Interviewer: The target comes from the large subunit of methylmalonyl-CoA mutase: MAGAIRILIAKPGLDGHDRGAKVVAQALRDAGMDVIYTGLHQSVEDIVNAALREDVDVVGLSILSGTHLSICEKVIRQMREKGIGHKMVVVGGVIPEHDMPRLREMGVKGIFPNGTTFDAIISFLKENLAGPR

The starting design is a 72-residue minibinder: SDKLVTLEEIRQYLKEYIVERKEYERKLRRLRRRAGEMDRREYRREAQDLEDHIANRKYLIEQMRRYLRAHQ

Modelled complex:
């Protein structure tokens, strides 16, 4: 049988605290996922290299700074350059509704704005990665 | 295998987020008292930034409370 969903949770940028992202990561572990939490101050290159090194199924980005379009574009582009463009990218945080179509066009598969429950995130990941193969 | 965060740490985060929300709320009140003295575009940008921080902290507070209730 396929193993647990393996997900990288990263907080790019210079926000001084990652408490919310840590708790989301813990909730995913409670649900049986294999969570790699990279901590604060991750460059795009660091995130992509970690995703490659850890052979994750999902790259999860926590972004509250308004840089979500720029960061997601760079992550997806570098993932494609490194041969892991097929891995899922999801993004959470402060994500305006009017930016969501552009994020989906880039290839972001899950968008979790403020108000998204832990259960909704967990259900999305399980439903979209538990394919019959 | 090891927890990324303990329930006690989550209780501490909850306290911190409440303090931070209140601090942002105080900053917004001070900003609103100065509104007539400011450029309108600058005021709207600063107010929106503070409102976003407040909303984010309210969301985090609610998520921590839900998590703690589910794990008591």
């Amino acid at each position: 049988m396929a193993g647990a969903i393996r997900i990288l949770i990263a907080k790019p940028g210079l926000d001084g605290h990652d408490r919310g992202a840590k708790v989301v990561a813990q909730a995913l572990r409670d649900a049986g996922m294999d969570v790699i939490y990279t901590g604060l101050h991750q460059s795009v290159e660091d995130i992509v290299n970690a995703a490659l090194r850890e052979d994750v199924d999902v790259v999860g980005l926590s972004i509250l700074s308004g840089t979500h379009l720029s960061i997601c574009e760079k992550v997806i582009r570098q993932m494609r350059e490194k041969g892991i463009g097929h891995k899922m990218v999801v993004v959470g945080g402060v994500i305006p509704e009017h930016d969501m179509p552009r994020l989906r066009e880039m290839g972001v598969k899950g968008i979790f704005p403020n108000g998204t429950t832990f259960d909704a995130i967990i259900s999305f990941l399980k439903e979209n990665l538990a394919g019959p193969r | 295998s090891d927890k990324l965060v303990t329930l006690e740490e989550i209780r501490q985060y909850l306290k911190e987020y409440i303090v931070e929300r209140k601090e942002y709320e105080r900053k917004l009140r001070r900003l609103r008292r100065r509104a007539g003295e400011m450029d309108r575009r600058e005021y709207r940008r600063e107010a929106q930034d503070l409102e976003d921080h407040i909303a984010n902290r309210k969301y985090l507070i609610e998520q921590m409370r839900r998590y703690l209730r589910a794990h008591q």

Where do they meet?

Designer: The binder's opening loop and two helices lie against the target helix running from R19 to D30. Its second helix also reaches the target's N114 to F118 stretch. All structures and binding effects here are computed predictions, not measurements.

Interviewer: Take E to R at position 37, in the binder's first helix, where E37 has no lasting contact with the target. Is this variant a stronger binder?

Designer: No, it is predicted to be equivalent, so the start remains the working design. The arginine also stays clear of the target, which probably explains why reversing the charge matters so little.

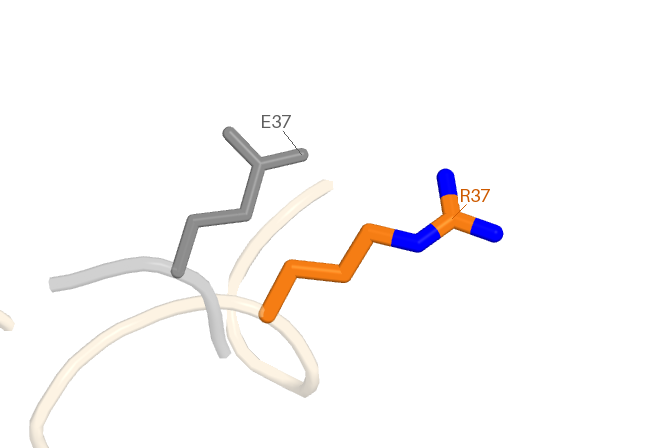
E to R at position 37, with the old side chain gray and the new one orange; target residues, blue in close-ups, are too distant to appear. Each close-up shows one of several predicted models, with close polar atoms joined by dashes; the discussion ignores those that don't recur across predictions.

Interviewer: Binder L4, in the loop, rests against target A25, R29 and Y37 and makes a backbone hydrogen bond to Q26. Characterise L to A at position 4.

Designer: Predicted binding is impaired, and leucine stays. The variant has no reliable placement on the target. Alanine is probably too small to cover that patch.

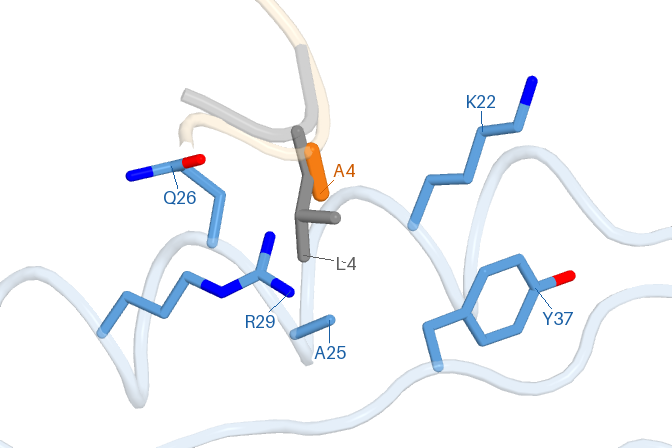
L to A at position 4, beside target A25, Q26, R29 and Y37.

Interviewer: Binder D2 makes a backbone hydrogen bond to target R29. Suppose I claim that D to E at position 2 binds better. Do you agree?

Designer: I disagree; it is computed to be about equal and is not kept. Glutamate only grazes R29, suggesting that the original bond contributes little.

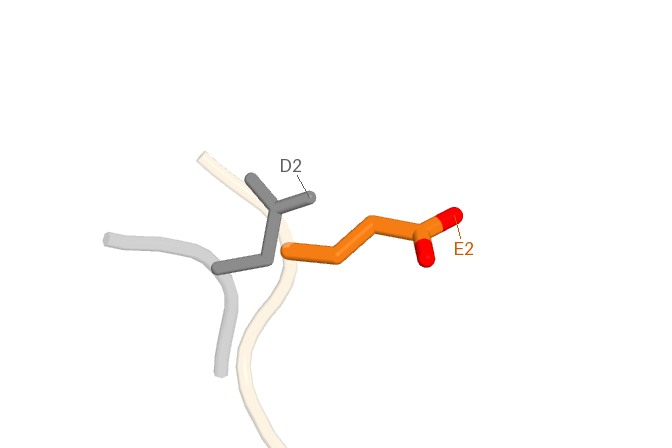
D to E at position 2, with no target residue near enough to draw.

Interviewer: Now combine D to W at position 2, Y to E at 13 and Y to F at 67. Besides D2's bond, binder Y13 touches target R19 and V23 and hydrogen-bonds to K22. Binder Y67 touches target V23, A27 and F118 and hydrogen-bonds to D30. Where does this variant stand?

Designer: Behind the working design in the predictions, so it is dropped. No dependable bound structure emerges. Losing either tyrosine's contacts could hurt, but the mutations cannot be separated here.

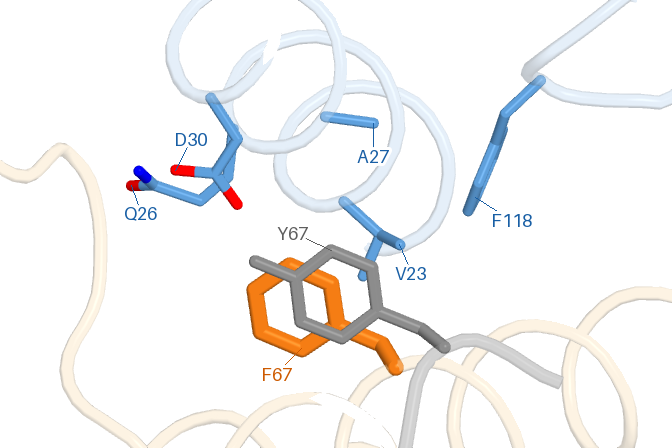
Y to F at position 67, among target V23, A27, D30 and F118.

Interviewer: Binder K3 and E20 form salt bridges with target D30 and R19 respectively, and binder Y13 lies over R19 and V23. What follows from K to M at position 3, Y to R at 13 and E to G at 20?

Designer: Binding is expected to weaken, so none is retained. The placement is uncertain, though arginine at 13 would plausibly be repelled by target R19 and K22.

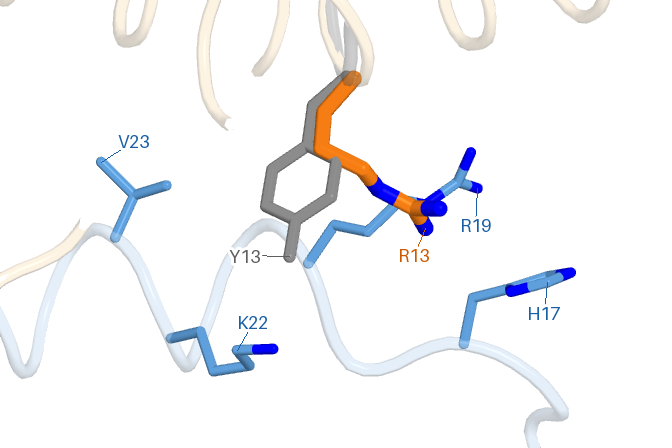
Y to R at position 13, overlaid on the earlier design's pose near target R19, K22 and V23.

Interviewer: Does E to G at position 20 alone, removing that bridge to target R19, give a stronger binder?

Designer: No, an equivalent one by prediction, and glutamate stays. Glycine makes no stable contact, but binder D52, N56 and L60 now reach target V94, N114 and G20, while some packing on target V23 and F118 disappears. The bridge seems dispensable, which points to the other mutations, or the combination, for the previous loss.

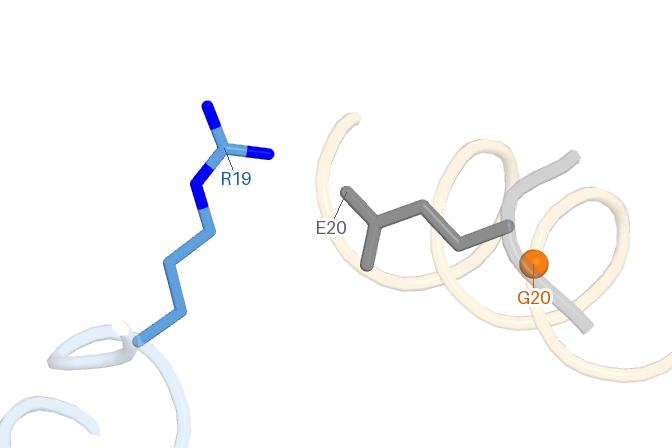
E to G at position 20, beside target R19.

Interviewer: Binder L4 covers target A25, R29 and Y37, while Q63, in the binder's second helix, meets target F118. How do L to I at position 4 and Q to A at 63 fare together?

Designer: Modelled binding improves, and this becomes the working design. Isoleucine keeps leucine's contacts and adds target K22 and V35, binder V5 also reaches K22, and alanine still meets F118. The differently branched side chain may fit better, or a small nonpolar one may suit F118. Neither mutation can take sole credit.

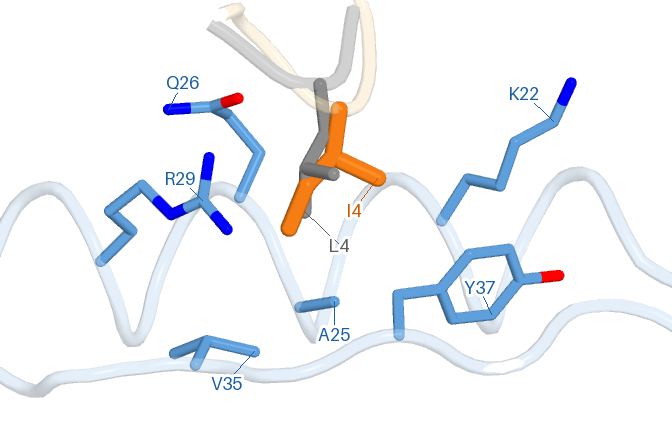
L to I at position 4, with target K22, A25, R29, V35 and Y37.

Interviewer: Binder K3 now skims target Q26, R29 and D30; binder V5 touches K22, V23 and Q26; and binder I10 touches V23. Would you agree that K to T at position 3, V to E at 5 and I to Y at 10 make a better binder?

Designer: No, it is predicted to bind far worse and is discarded. Without a trustworthy pose, I can only suggest that added charge and bulk sit poorly around the target's nonpolar V23.

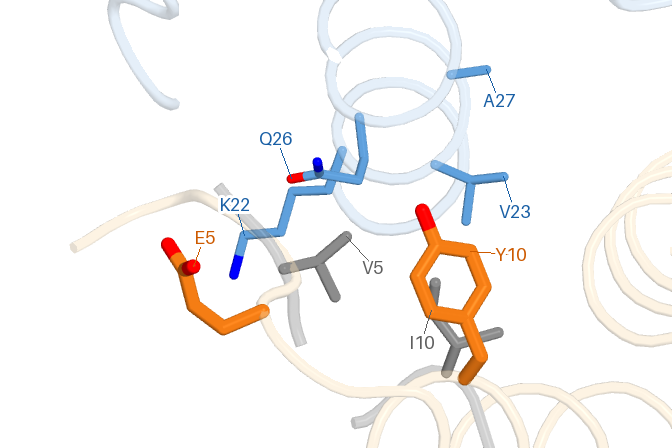
V to E at position 5 and I to Y at 10, near target K22, V23 and Q26.

Interviewer: Binder Y67 lies against target A27, D30 and F118, hydrogen-bonding to D30. Where does Y to F at position 67 stand on its own?

Designer: Far behind in predicted binding, so tyrosine stays. The variant finds no convincing position. Phenylalanine lacks only the hydroxyl, which suggests that the bond to D30 matters greatly.

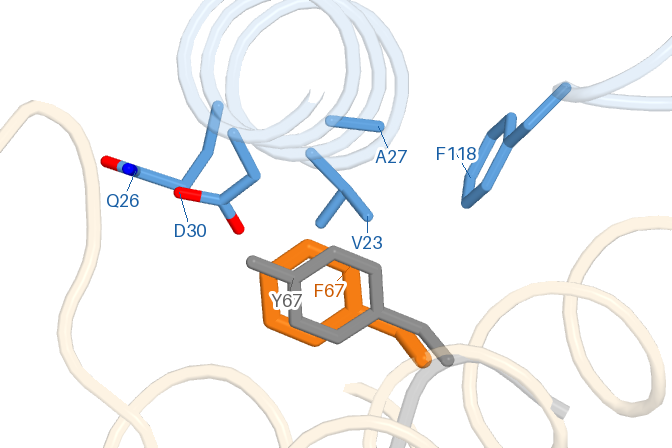
Y to F at position 67, facing target A27, D30 and F118.

Interviewer: L60, in the binder's second helix, has no consistent target contact. What does L to F at position 60 do?

Designer: Computed binding becomes much stronger, and the mutation joins the working design. The ring settles against target G20 and V24. Glycine has no side chain, so it probably leaves a hollow that phenylalanine fills better than leucine.

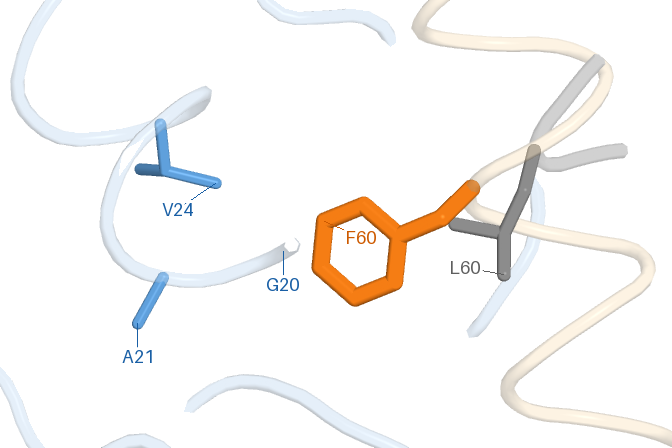
L to F at position 60, beside target G20, A21 and V24.

Interviewer: Consider D to N at position 2, K to R at 27 and N to D at 56. Binder D2 bonds to target R29, binder K27 is off the interface, and binder N56 touches target L64. Is this variant stronger?

Designer: Yes, it is predicted to be stronger, and all three carry forward. Those positions keep the same contacts, while binder H53 gains one with target L64. That might help, but the contacts do not reveal which mutation is responsible.

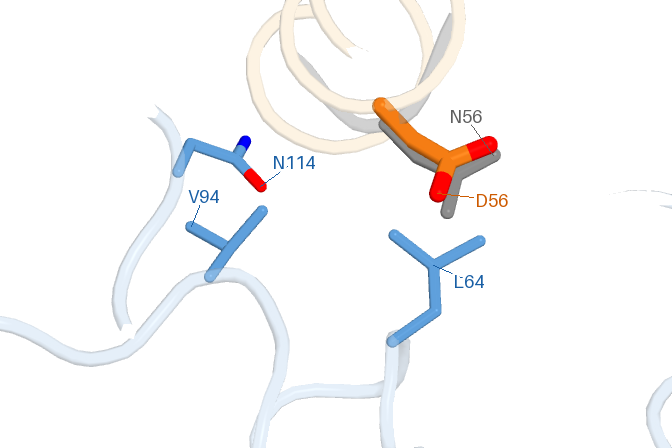
N to D at position 56, near target L64, V94 and N114.

Interviewer: Binder K3 brushes target Q26, R29 and D30, and binder Y67 touches A27 and bonds to D30. Describe the outcome of K to H at position 3 with Y to H at 67.

Designer: Modelled binding is impaired, so both are dropped. H3 remains peripheral, and H67 keeps target A27 but loses D30. As with phenylalanine, the likely cost is the missing tyrosine hydroxyl, although position 3 may contribute.

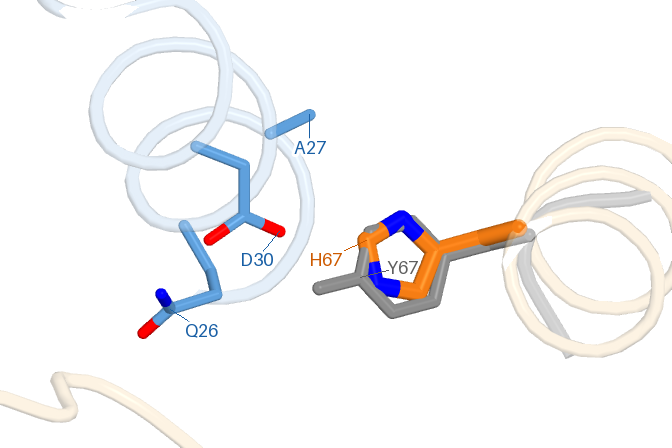
Y to H at position 67, with target Q26, A27 and D30.

Interviewer: Binder V5 touches target K22 and Q26; binder Y13 covers R19, K22 and V23; and binder Y17 lies on R19 and bonds to the target's G20 backbone. My claim is that V to S at position 5, Y to D at 13 and Y to Q at 17 bind better. Agree?

Designer: I disagree; the prediction is far worse, and the working design stands. No clear binding arrangement emerges. These smaller, polar replacements probably remove too much packing surface from the target helix.

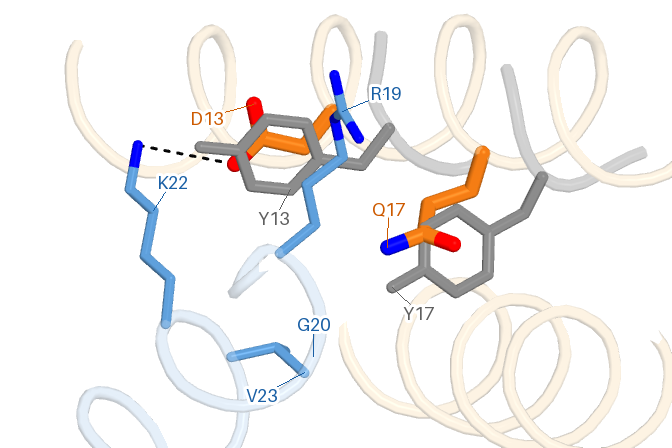
Y to D at position 13 and Y to Q at 17, around target R19, G20, K22 and V23.

Interviewer: E62, in the binder's second helix, makes no regular target contact. Where does E to V at position 62 place the variant?

Designer: Level with the working design in computed binding, and it is not adopted. Valine does not engage the target either, which likely explains the tie.

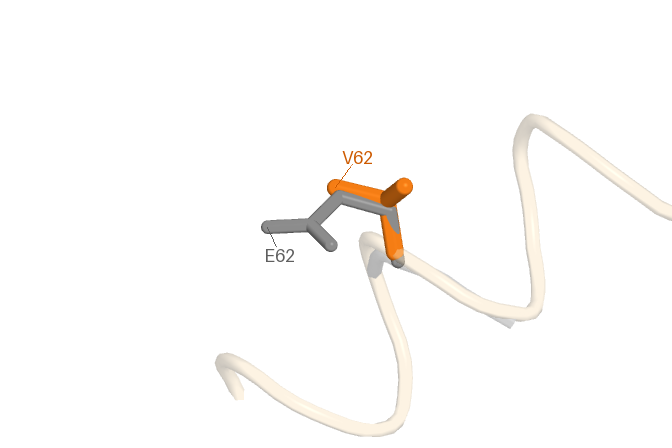
E to V at position 62, with no target residue close enough to show.

Interviewer: Binder Y59 lies along target N114, G115 and T116, hydrogen-bonding to the T116 backbone. What is the consequence of Y to Q at position 59?

Designer: Predicted binding becomes much weaker, so tyrosine remains. Glutamine keeps the hydrogen bond but loses N114, and contacts elsewhere with target V35, L64 and D30 fall away. The bond alone seems insufficient: the broad ring probably seats the binder against this loop.

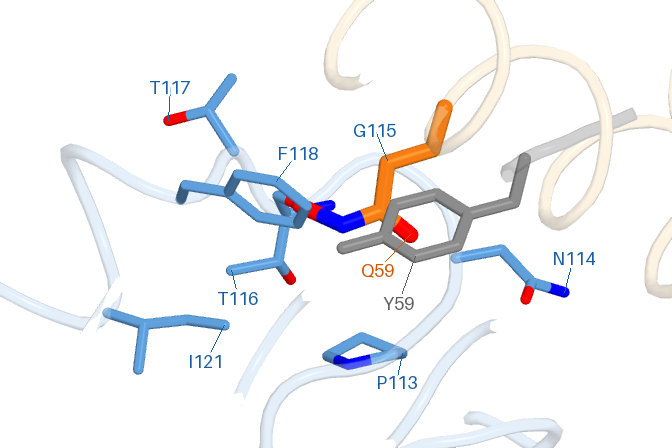
Y to Q at position 59, beside target N114, G115, T116 and F118.

Interviewer: Binder K3 skims the target, binder I4 touches target K22, A25, R29 and V35, and binder H53 meets target L64. Do K to P at position 3, I to L at 4 and H to Q at 53 strengthen binding?

Designer: No, it is expected to be equivalent, and none carries forward. P3 and Q53 make only glancing contact, while L4 trades target K22 and V35 for Y37. Either leucine or isoleucine appears adequate there.

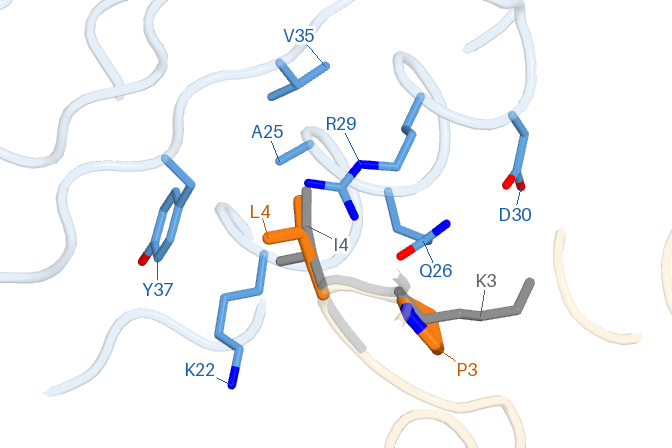
I to L at position 4 and K to P at 3, near target A25, Q26, R29, V35 and Y37.

Interviewer: Binder N2 bonds to target R29, while binder H53 and D56 both touch target L64. Characterise N to S at position 2, H to F at 53 and D to K at 56.

Designer: Predicted binding is severely impaired, and the variant is set aside. S2 keeps the backbone bond and K56 still touches L64, but F53 disengages. Binder Y13 also loses its bond to target K22, and binder F60 loses target V24 and F118. Changes at 53 and 56 may shift the second helix, though no single cause is isolated.

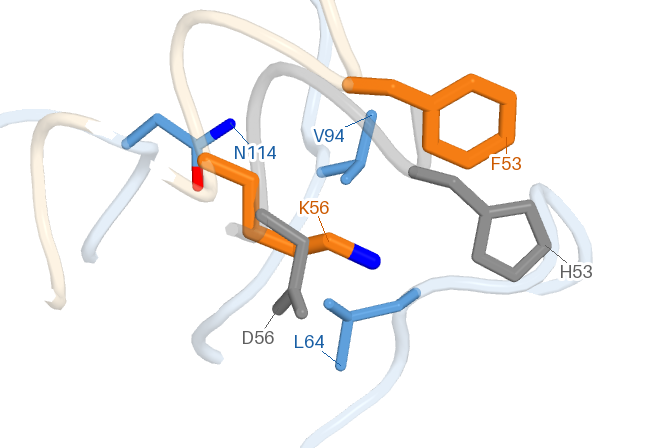
D to K at position 56 and H to F at 53, near target L64, V94 and N114.

Interviewer: Which design is best overall?

Designer: The working design, predicted to bind far better than the start, with a confidently modelled interface: SNKIVTLEEIRQYLKEYIVERKEYERRLRRLRRRAGEMDRREYRREAQDLEDHIADRKYFIEAMRRYLRAHQ

It carries D to N at position 2, L to I at 4, K to R at 27, N to D at 56, L to F at 60 and Q to A at 63.

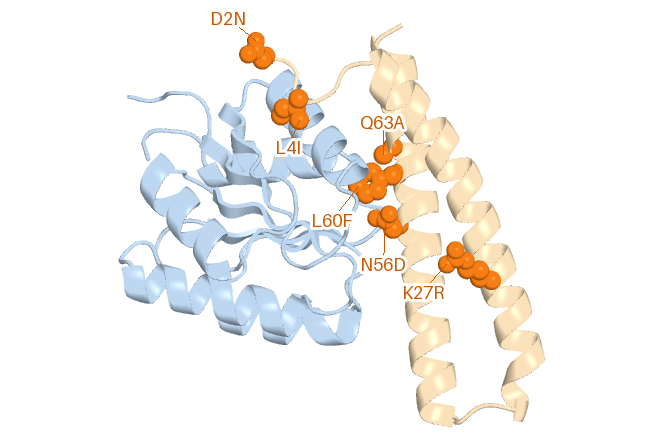
The whole final complex, with the target pale blue, the binder pale orange and side chains that differ from the start as orange spheres.

Interviewer: What does this target want from a binder?

Designer: The predictions most clearly favor aromatics on the binder's second helix: tyrosine at 59 against the target's N114 to T116 loop, phenylalanine at 60 over target G20, V24 and F118, and tyrosine at 67 offering its hydroxyl to target D30. Binder position 4 calls for leucine or isoleucine.

Combined mutations give less direct support for keeping binder V5, I10, Y13 and Y17 along the target helix, and H53 and D56 beside target L64. Binder positions 37 and 62 tolerate the changes tried, as does 20, despite its salt bridge.

The predictions argue against shrinking position 4, losing the ring at 59 or removing the hydroxyl at 67. More tentatively, they disfavor charged residues at 13 and polar ones at 5.